# Substitutions in a minibinder against a Nocardiopsaceae protein

The target was a ketosteroid isomerase-like/quercetin dioxygenase-like cupin family protein from Nocardiopsaceae.

Target sequence: MSIKEETPHRFNAGELRHALEDKDLDAMLGLFTNDAEYRIVSKSSPPSSPHVLRGRDQIGEFIRDVFSRDLNHELKNVVVEGDHVAYEDLCTYGDGTRVIGVCMADLDNGRISRVTDVESWDEESAKTEPSEAQSGDFSAPGETRTFDHGRLDLVHIGGGSVGRFQLEPGWQWSTHIKPMVGTELCQSEHFAYHISGTLHVRMADGSEFTLGPGQVAHIPPGHDAWVEGDEAVVILDWTGAKHYAQR

Starting minibinder sequence: MLTREEVYKILREEKEEFREKFFKKYPKFKKYKEILYMYIGNFMIQAATELNEEGVEDMTEEELRKEIRKYLKELEKELKRVKRELQGRR

Co-folded model of the target and the binder:
């Protein structure tokens, strides 16, 4: 196997445009050095854990997959300066969904030796009608879940959910919810407004606190909680209710 | 012994079969098909990287397909999670 041998090459933005817009895999791979690195950063591979492809084989499989999809590429905003190239690759799928890759590339003898590809995408079809104002009412919830010593009413609105918990005295997550979900501690993140009662919370690190009427709280994953005293706890929760108490 | 090229070919075959079966099993996911194809593609390329770095060349083709199918089980779970998030944003 040849370690590194490539004819000197002058980077040509027209060749990049052809390779992407005509989905020419061989032309696209010809733009890379044999040992190139392709780093993908996105919601699915965030900066702390990027998806890194090394060498033409891995990069080739990625590009083959992308070129096999029902999408069109549009190369935009190409800048070539010295041994650096920046460009946008706007992909439009057959249903109108768009994915944009913003790419920063380094050249070695005119071939791409490194790319950082930051990607963002639509999460709904562009053919979807615009959102309308919506309202909901907990007296007629879209979904209700009951469990021992408690009830959760869900209102599904604006692409999200708001839950109203009603927890009776004696309720404790580790007693009444843990058997249903199977984790040692509650792994739900909560962003919530407390209407009534006193909720005691214990975090995995041993810290404890209480929440009562009028308080707004963010509770990270990894906690136990229980109703303190004789008054029922009522909470509105914007973050953790959607999948709460499901197997 | 399997070459790296043969490993990629087998991965592509299993990915394509998974895609067909998944949307047949879950027809309501078809409205998210294009974004789910992106998730599937990216997941499988990551799986390919991990398998090649683990040195799967000593496996038979049948053994490799069994290892890939373990990744596909995890992928199915991930796609169900993604669908719930997409529905929650409606």
């Amino acid at each position: 196997m040849s370690i590194k041998e490539e004819t000197p090459h002058r980077f040509n933005a027209g060749e990049l445009r052809h390779a992407l817009e005509d989905k020419d895999l061989d032309a696209m791979l010809g733009l890379f050095t044999n040992d190139a690195e392709y780093r993908i950063v996105s919601k699915s591979s965030p900066p702390s854990s990027p998806h890194v492809l090394r060498g033409r084989d891995q990069i080739g499989e990625f590009i083959r997959d992308v070129f096999s999809r029902d999408l069109n590429h549009e190369l935009k905003n190409v800048v070539v300066e010295g041994d650096h190239v920046a460009y946008e690759d706007l992909c439009t799928y057959g249903d109108g969904t768009r994915v944009i890759g913003v790419c920063m590339a380094d050249l070695d003898n005119g071939r791409i030796s490194r790319v950082t590809d930051v990607e963002s995408w639509d999460e709904e079809s562009a053919k979807t009608e615009p959102s309308e104002a919506q309202s909901g009412d907990f007296s007629a919830p879209g979904e209700t879940r009951t469990f021992d010593h408690g009830r959760l009413d869900l209102v599904h609105i604006g692409g999200g959910s708001v839950g109203r918990f009603q927890l009776e005295p004696g309720w404790q997550w580790s007693t009444h919810i843990k058997p249903m979900v199977g984790t040692e501690l509650c792994q739900s993140e909560h962003f919530a407004y407390h209407i009534s009662g006193t909720l005691h919370v214990r975090m995995a690190d041993g810290s404890e606190f209480t929440l009562g009427p009028g308080q707004v709280a963010h509770i990270p994953p990894g906690h136990d909680a229980w109703v303190e005293g004789d008054e029922a706890v009522v909470i509105l929760d914007w973050t953790g209710a959607k999948h709460y108490a499901q197997r | 012994m399997l070459t790296r090229e043969e490993v990629y070919k087998i991965l592509r075959e299993e990915k394509e079969e998974f895609r067909e079966k998944f949307f047949k099993k879950y027809p309501k996911f078809k409205k998210y098909k294009e974004i789910l194809y992106m998730y599937i593609g990216n997941f499988m390329i990551q799986a390919a990287t991990e398998l090649n770095e683990e040195g799967v060349e000593d496996m038979t083709e049948e053994e490799l397909r069994k290892e890939i199918r373990k990744y596909l089980k995890e992928l199915e779970k991930e796609l169900k999670r993604v669908k719930r998030e997409l529905q929650g944003r409606r």

All structures and binding effects were computed, and confirming them would require experiments.

## 1. Mutant E34Y/M38H/T49V/Q87E

Applying E34Y, M38H, T49V and Q87E raised predicted binding, and this mutant became the working design. In helix 2, Tyr34 replaced a like-charge approach to target Asp70 with a hydrogen bond, plausibly relieving repulsion. His38 lost contact with target Val99 but hydrogen-bonded to Arg69 and Glu119. Val49 still touched target Gln58, while Glu87 had no stable partner. Individual contributions could not be separated.

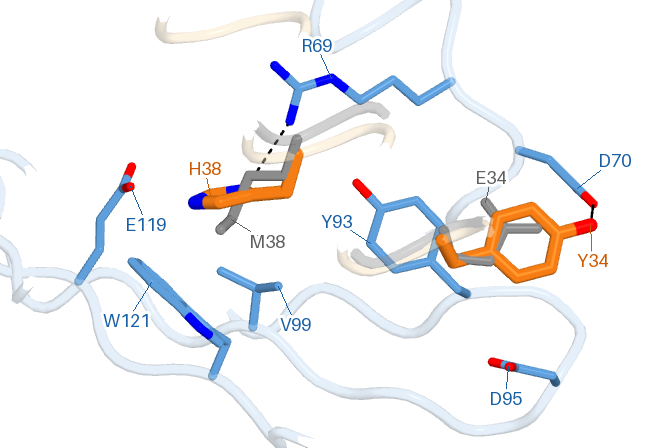
E34Y and M38H (old side chains gray, new orange) near target Arg69, Asp70 and Glu119 (blue). Each close-up shows one of several predicted models, with close polar atoms joined by dashes; a bond that most other predictions lack is treated as absent in the text.

## 2. Mutant Y8F/Y37H

Y8F and Y37H seemed inconsequential for predicted binding and were not retained. In helix 1, Phe8 lay against target Asp57 and Glu61 as tyrosine had, suggesting that the ring supplied this contact. Binder residue 37 only grazed target Arg69 with either side chain.

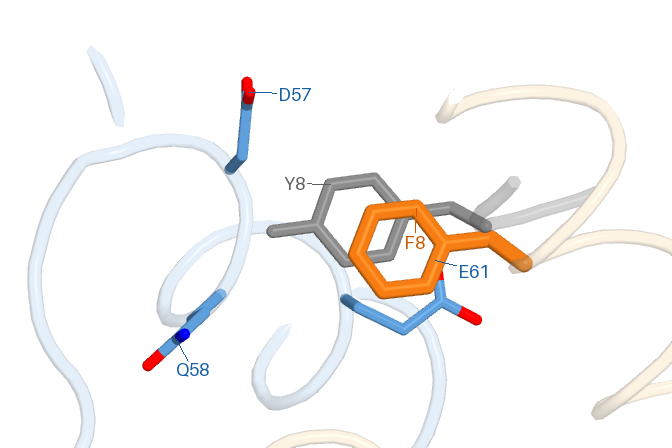
Y8F beside target Asp57, Gln58 and Glu61.

## 3. Mutant R4Q/Y8T/R12Y/R90M

With R4Q, Y8T, R12Y and R90M, predicted affinity was far below that of the working design, which was kept. The mutant could not be placed reliably. It lacked the Tyr8 ring and the salt bridges from Arg12 and Arg90 to target Glu61 and Glu124, respectively; any of these losses may have mattered.

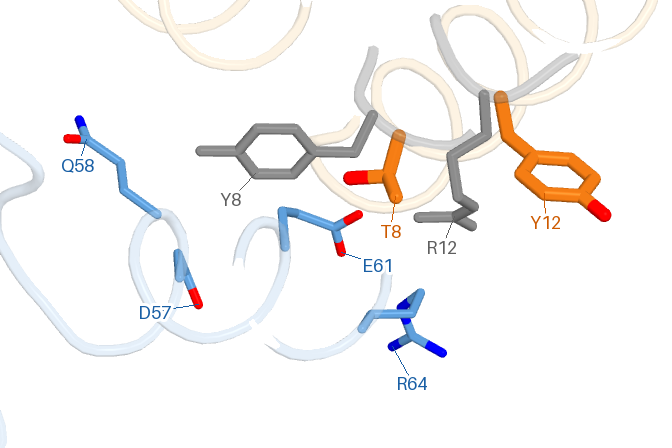
R12Y and Y8T, overlaid on the earlier pose, near target Asp57, Glu61 and Arg64.

## 4. Mutant Y37H/Q46K/N52L

Y37H, Q46K and N52L together improved predicted affinity and were carried forward. Local contacts offered little explanation: in helix 2, residue 37 still skimmed target Arg69, residue 46 still rested on target His51, and residue 52 remained unengaged. Elsewhere, binder Tyr8 gained a hydrogen bond to target Asp57.

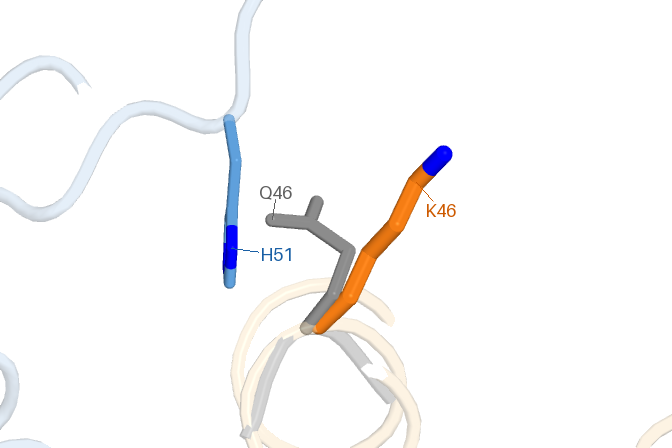
Q46K beside target His51, with the old binder overlaid on the new pose.

## 5. Mutant Y39I/I45T

Once Y39I and I45T were made, the binder was expected to grip more loosely, so neither was kept. Tyr39 had packed against and hydrogen-bonded to target Trp121, which the shorter isoleucine scarcely reached, a possible cause of the decline. Thr45 retained target His51 and Phe62 but exchanged Glu61 for Leu53.

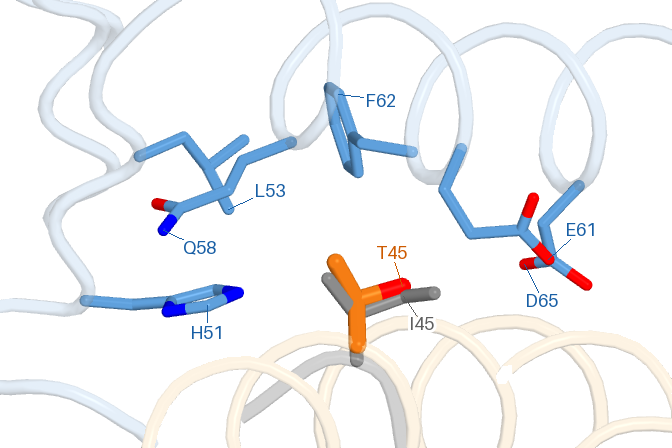
I45T among target His51, Leu53, Glu61 and Phe62.

## 6. Mutant G41K/E87N

Relative to the working design, G41K and E87N gave a much poorer predicted binder and were discarded. No dependable binding mode emerged. Gly41 had sat close to target Asp65 and Arg69, where lysine may have caused crowding or repelled the arginine. Glu87, in helix 3, had made no lasting contact.

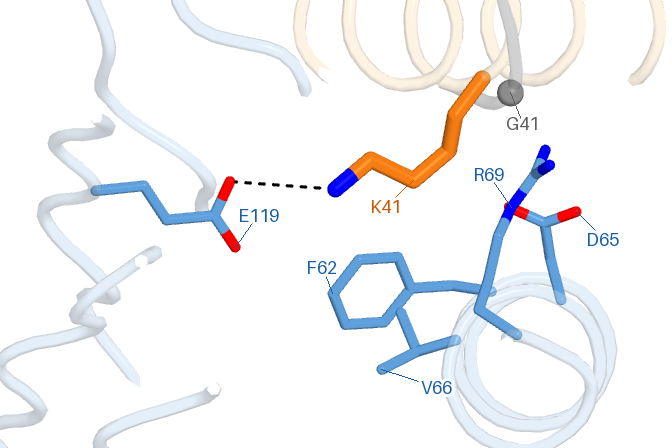
G41K near target Asp65 and Arg69.

## 7. Mutant R4Q/Y8G

Introducing R4Q and Y8G sharply lowered predicted binding and left the placement uncertain; the working design stood. Target Asp57 had formed a salt bridge with binder Arg4 and a hydrogen bond with Tyr8. Both partners were removed, and glycine may also have destabilized helix 1.

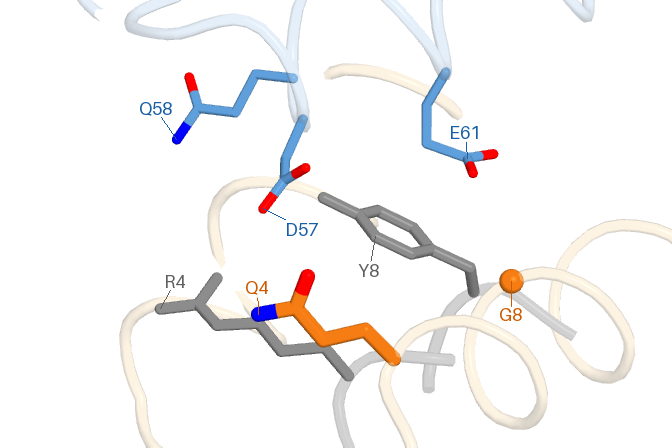
Y8G and R4Q near target Asp57 and Glu61.

## 8. Mutant R12W/L86M

R12W and L86M appeared unfavorable to predicted binding and were dropped. Trp12 lay against target Arg64, Asp65 and Ser68 but could not reproduce arginine's salt bridge to Glu61. That loss probably outweighed relief of the repulsion from Arg64. Met86 touched target Glu123, as leucine had.

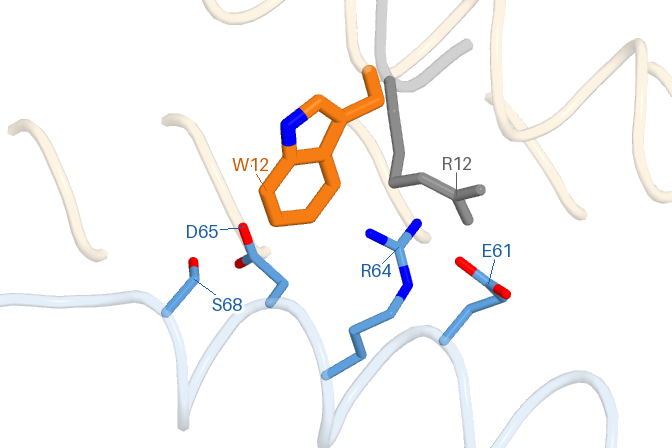
R12W among target Glu61, Arg64, Asp65 and Ser68.

## 9. Mutant K15E/E87A/R89E/R90K

The mutant carrying K15E, E87A, R89E and R90K had lower predicted affinity and was set aside. Its pose was uncertain. Of the original residues, only Lys15 had a steady partner, forming a salt bridge with target Asp65. Charge reversal there was the likeliest cause, since it would bring two carboxylates together.

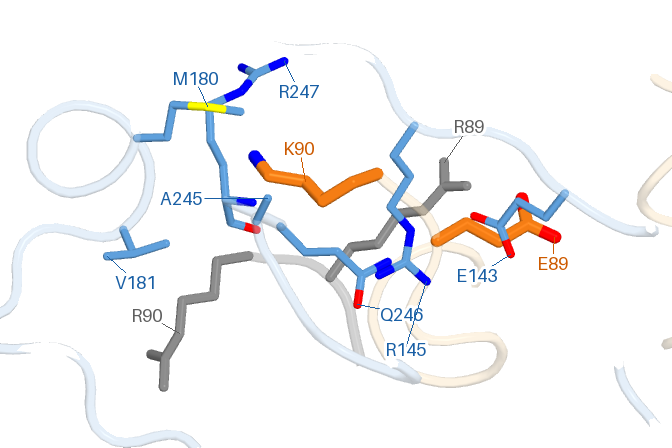
R90K and R89E, overlaid on the earlier pose, with target Glu143, Arg145 and Arg247.

## 10. Mutant H38M/V49T

The reversions H38M and V49T increased predicted affinity, yielding a new working design. Met38 gave up the hydrogen bond to target Arg69 but kept Val99 and Trp121, nonpolar neighbors that plausibly suited methionine. Thr49 left target Gln58 and brushed His51, Val52 and Leu53. The gain in mutant 1 may therefore have arisen from its other substitutions.

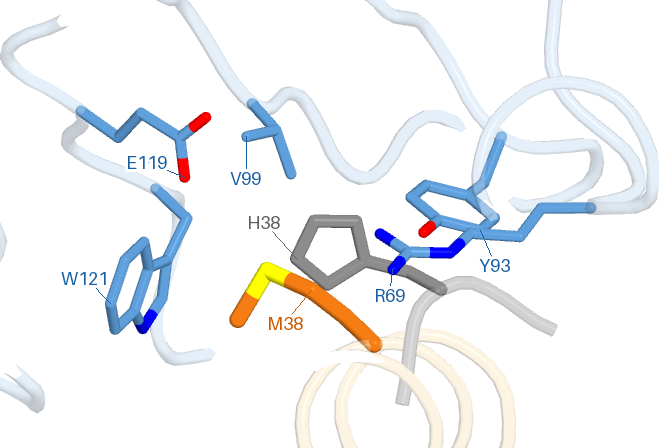
H38M near target Arg69, Val99 and Trp121.

## 11. Mutant Y32E/N42Q

With Y32E and N42Q, the modelled grip was far looser, and both were rejected. No reliable pose was found. In helix 2, Tyr32 had lacked a steady partner, whereas Asn42 had hydrogen-bonded to target Arg69. Glutamine's extra methylene may have displaced the amide from that position.

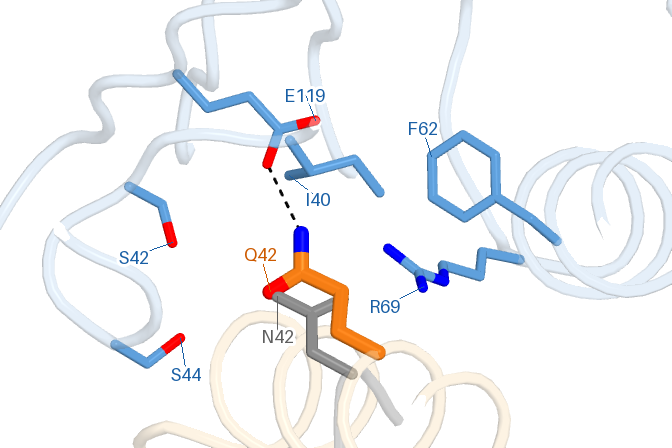
N42Q near target Phe62, Arg69 and Glu119.

## 12. Mutant Y8F/Y32R/M38H

Y8F, Y32R and M38H made a poorer predicted binder, leaving the working design unchanged. The contacts did not explain this. Phe8 additionally touched target Gln58, Arg32 hydrogen-bonded to the backbone of target Glu123, and His38 hydrogen-bonded to target Arg69 and Tyr93. As in mutant 10, the comparison favored the design with Met38, perhaps because burying histidine carried a desolvation cost.

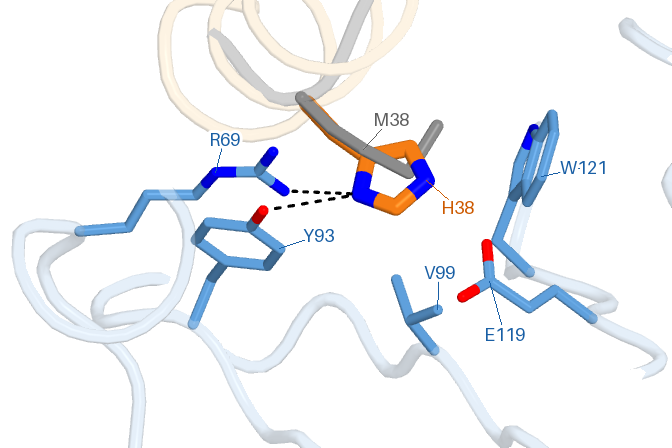
M38H among target Arg69, Tyr93, Val99 and Trp121.

## 13. Mutant Y8F/A48Q

Applying Y8F and A48Q raised predicted binding greatly, and both entered the working design. Phe8 preserved packing against target Asp57 and Glu61, while Gln48 reached Glu61 from helix 2, as alanine had not. Binder Ile45 traded target Asp65 for Leu53, and binder Leu52 met target Gln58. Earlier Y8F mutants had not improved, hinting at a role for Gln48, though it was never tested alone.

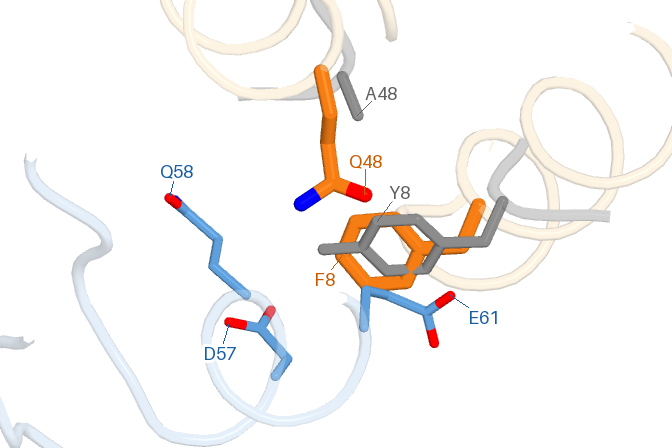
Y8F and A48Q near target Asp57, Gln58 and Glu61.

## 14. Mutant Y32D/I45S/K46M

Y32D, I45S and K46M seemed to have little effect on predicted binding and were not adopted. Ser45 lost packing against target Leu53, Glu61 and Phe62 but hydrogen-bonded to His51. Met46 retained target His51, and Asp32 only skimmed target Ser125. A new salt bridge from binder Arg89 to target Glu123 may have helped offset the lost packing.

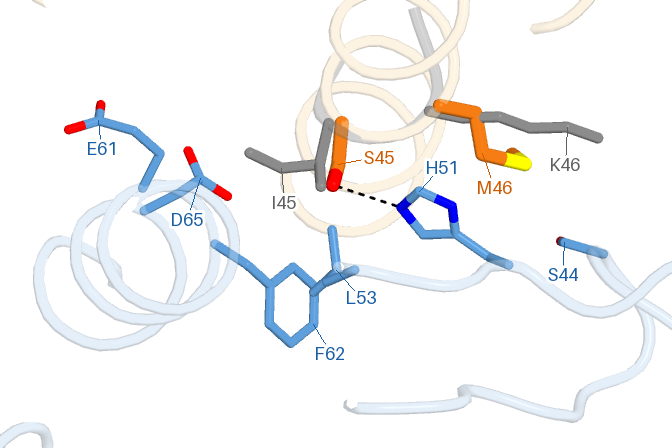
I45S and K46M near target His51, Leu53 and Phe62.

## 15. Mutant I35M/Y39F/Q48F/E87D

Combining I35M, Y39F, Q48F and E87D gave far lower predicted affinity, and the mutant was rejected. Its position on the target was unresolved. Ile35 and Tyr39 had both lain against target Trp121, and Phe39 lacked the hydrogen-bonding hydroxyl. Phe48 also placed a bulky nonpolar ring where glutamine had met target Glu61. Glu87 had been unengaged. No single cause was established.

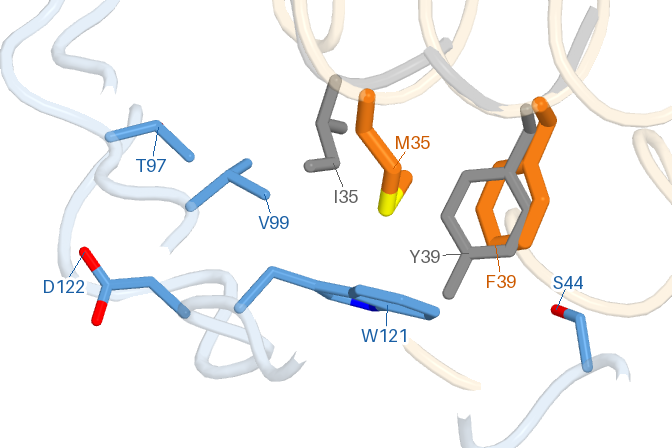
I35M and Y39F, overlaid on the earlier pose, near target Val99 and Trp121.

## Final design and target preferences

Mutant 13 was the best overall, with a confidently modelled interface and far better predicted binding than the starting design. It carried Y8F, E34Y, Y37H, Q46K, A48Q, N52L and Q87E.

Final sequence: MLTREEVFKILREEKEEFREKFFKKYPKFKKYKYILHMYIGNFMIKAQTELLEEGVEDMTEEELRKEIRKYLKELEKELKRVKRELEGRR

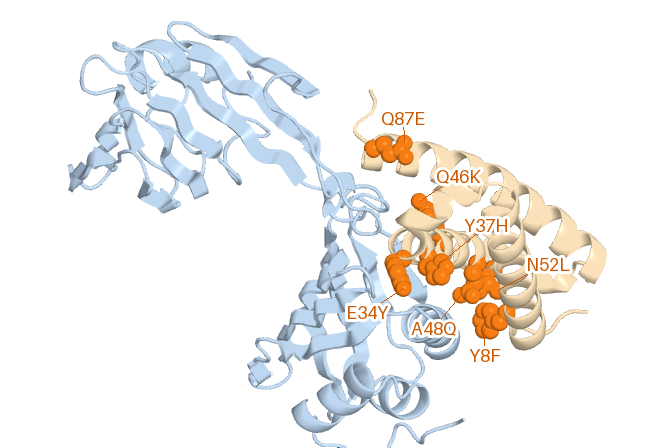
The final complex, with the target pale blue, the binder pale orange and side chains differing from the start as orange spheres.

Although no substitution was tested alone, the predictions favored a basic face on binder helix 1, with Arg4, Arg12 and Lys15 pairing with target Asp57, Glu61 and Asp65, respectively, and an aromatic ring at position 8. On helix 2, they favored Tyr34 near target Asp70 and Tyr93; nonpolar Ile35 and Met38 with hydrogen-bonding Tyr39 around target Trp121; a short amide at position 42 for target Arg69; and Gln48 against target Glu61. Position 45, by target His51, accepted isoleucine or, in one combination, serine.

The predictions argued against removing or reversing those helix 1 charges, shrinking residue 8, replacing Tyr39, putting lysine at Gly41 or lengthening Asn42. Extra hydrogen bonds alone did not ensure better predicted binding.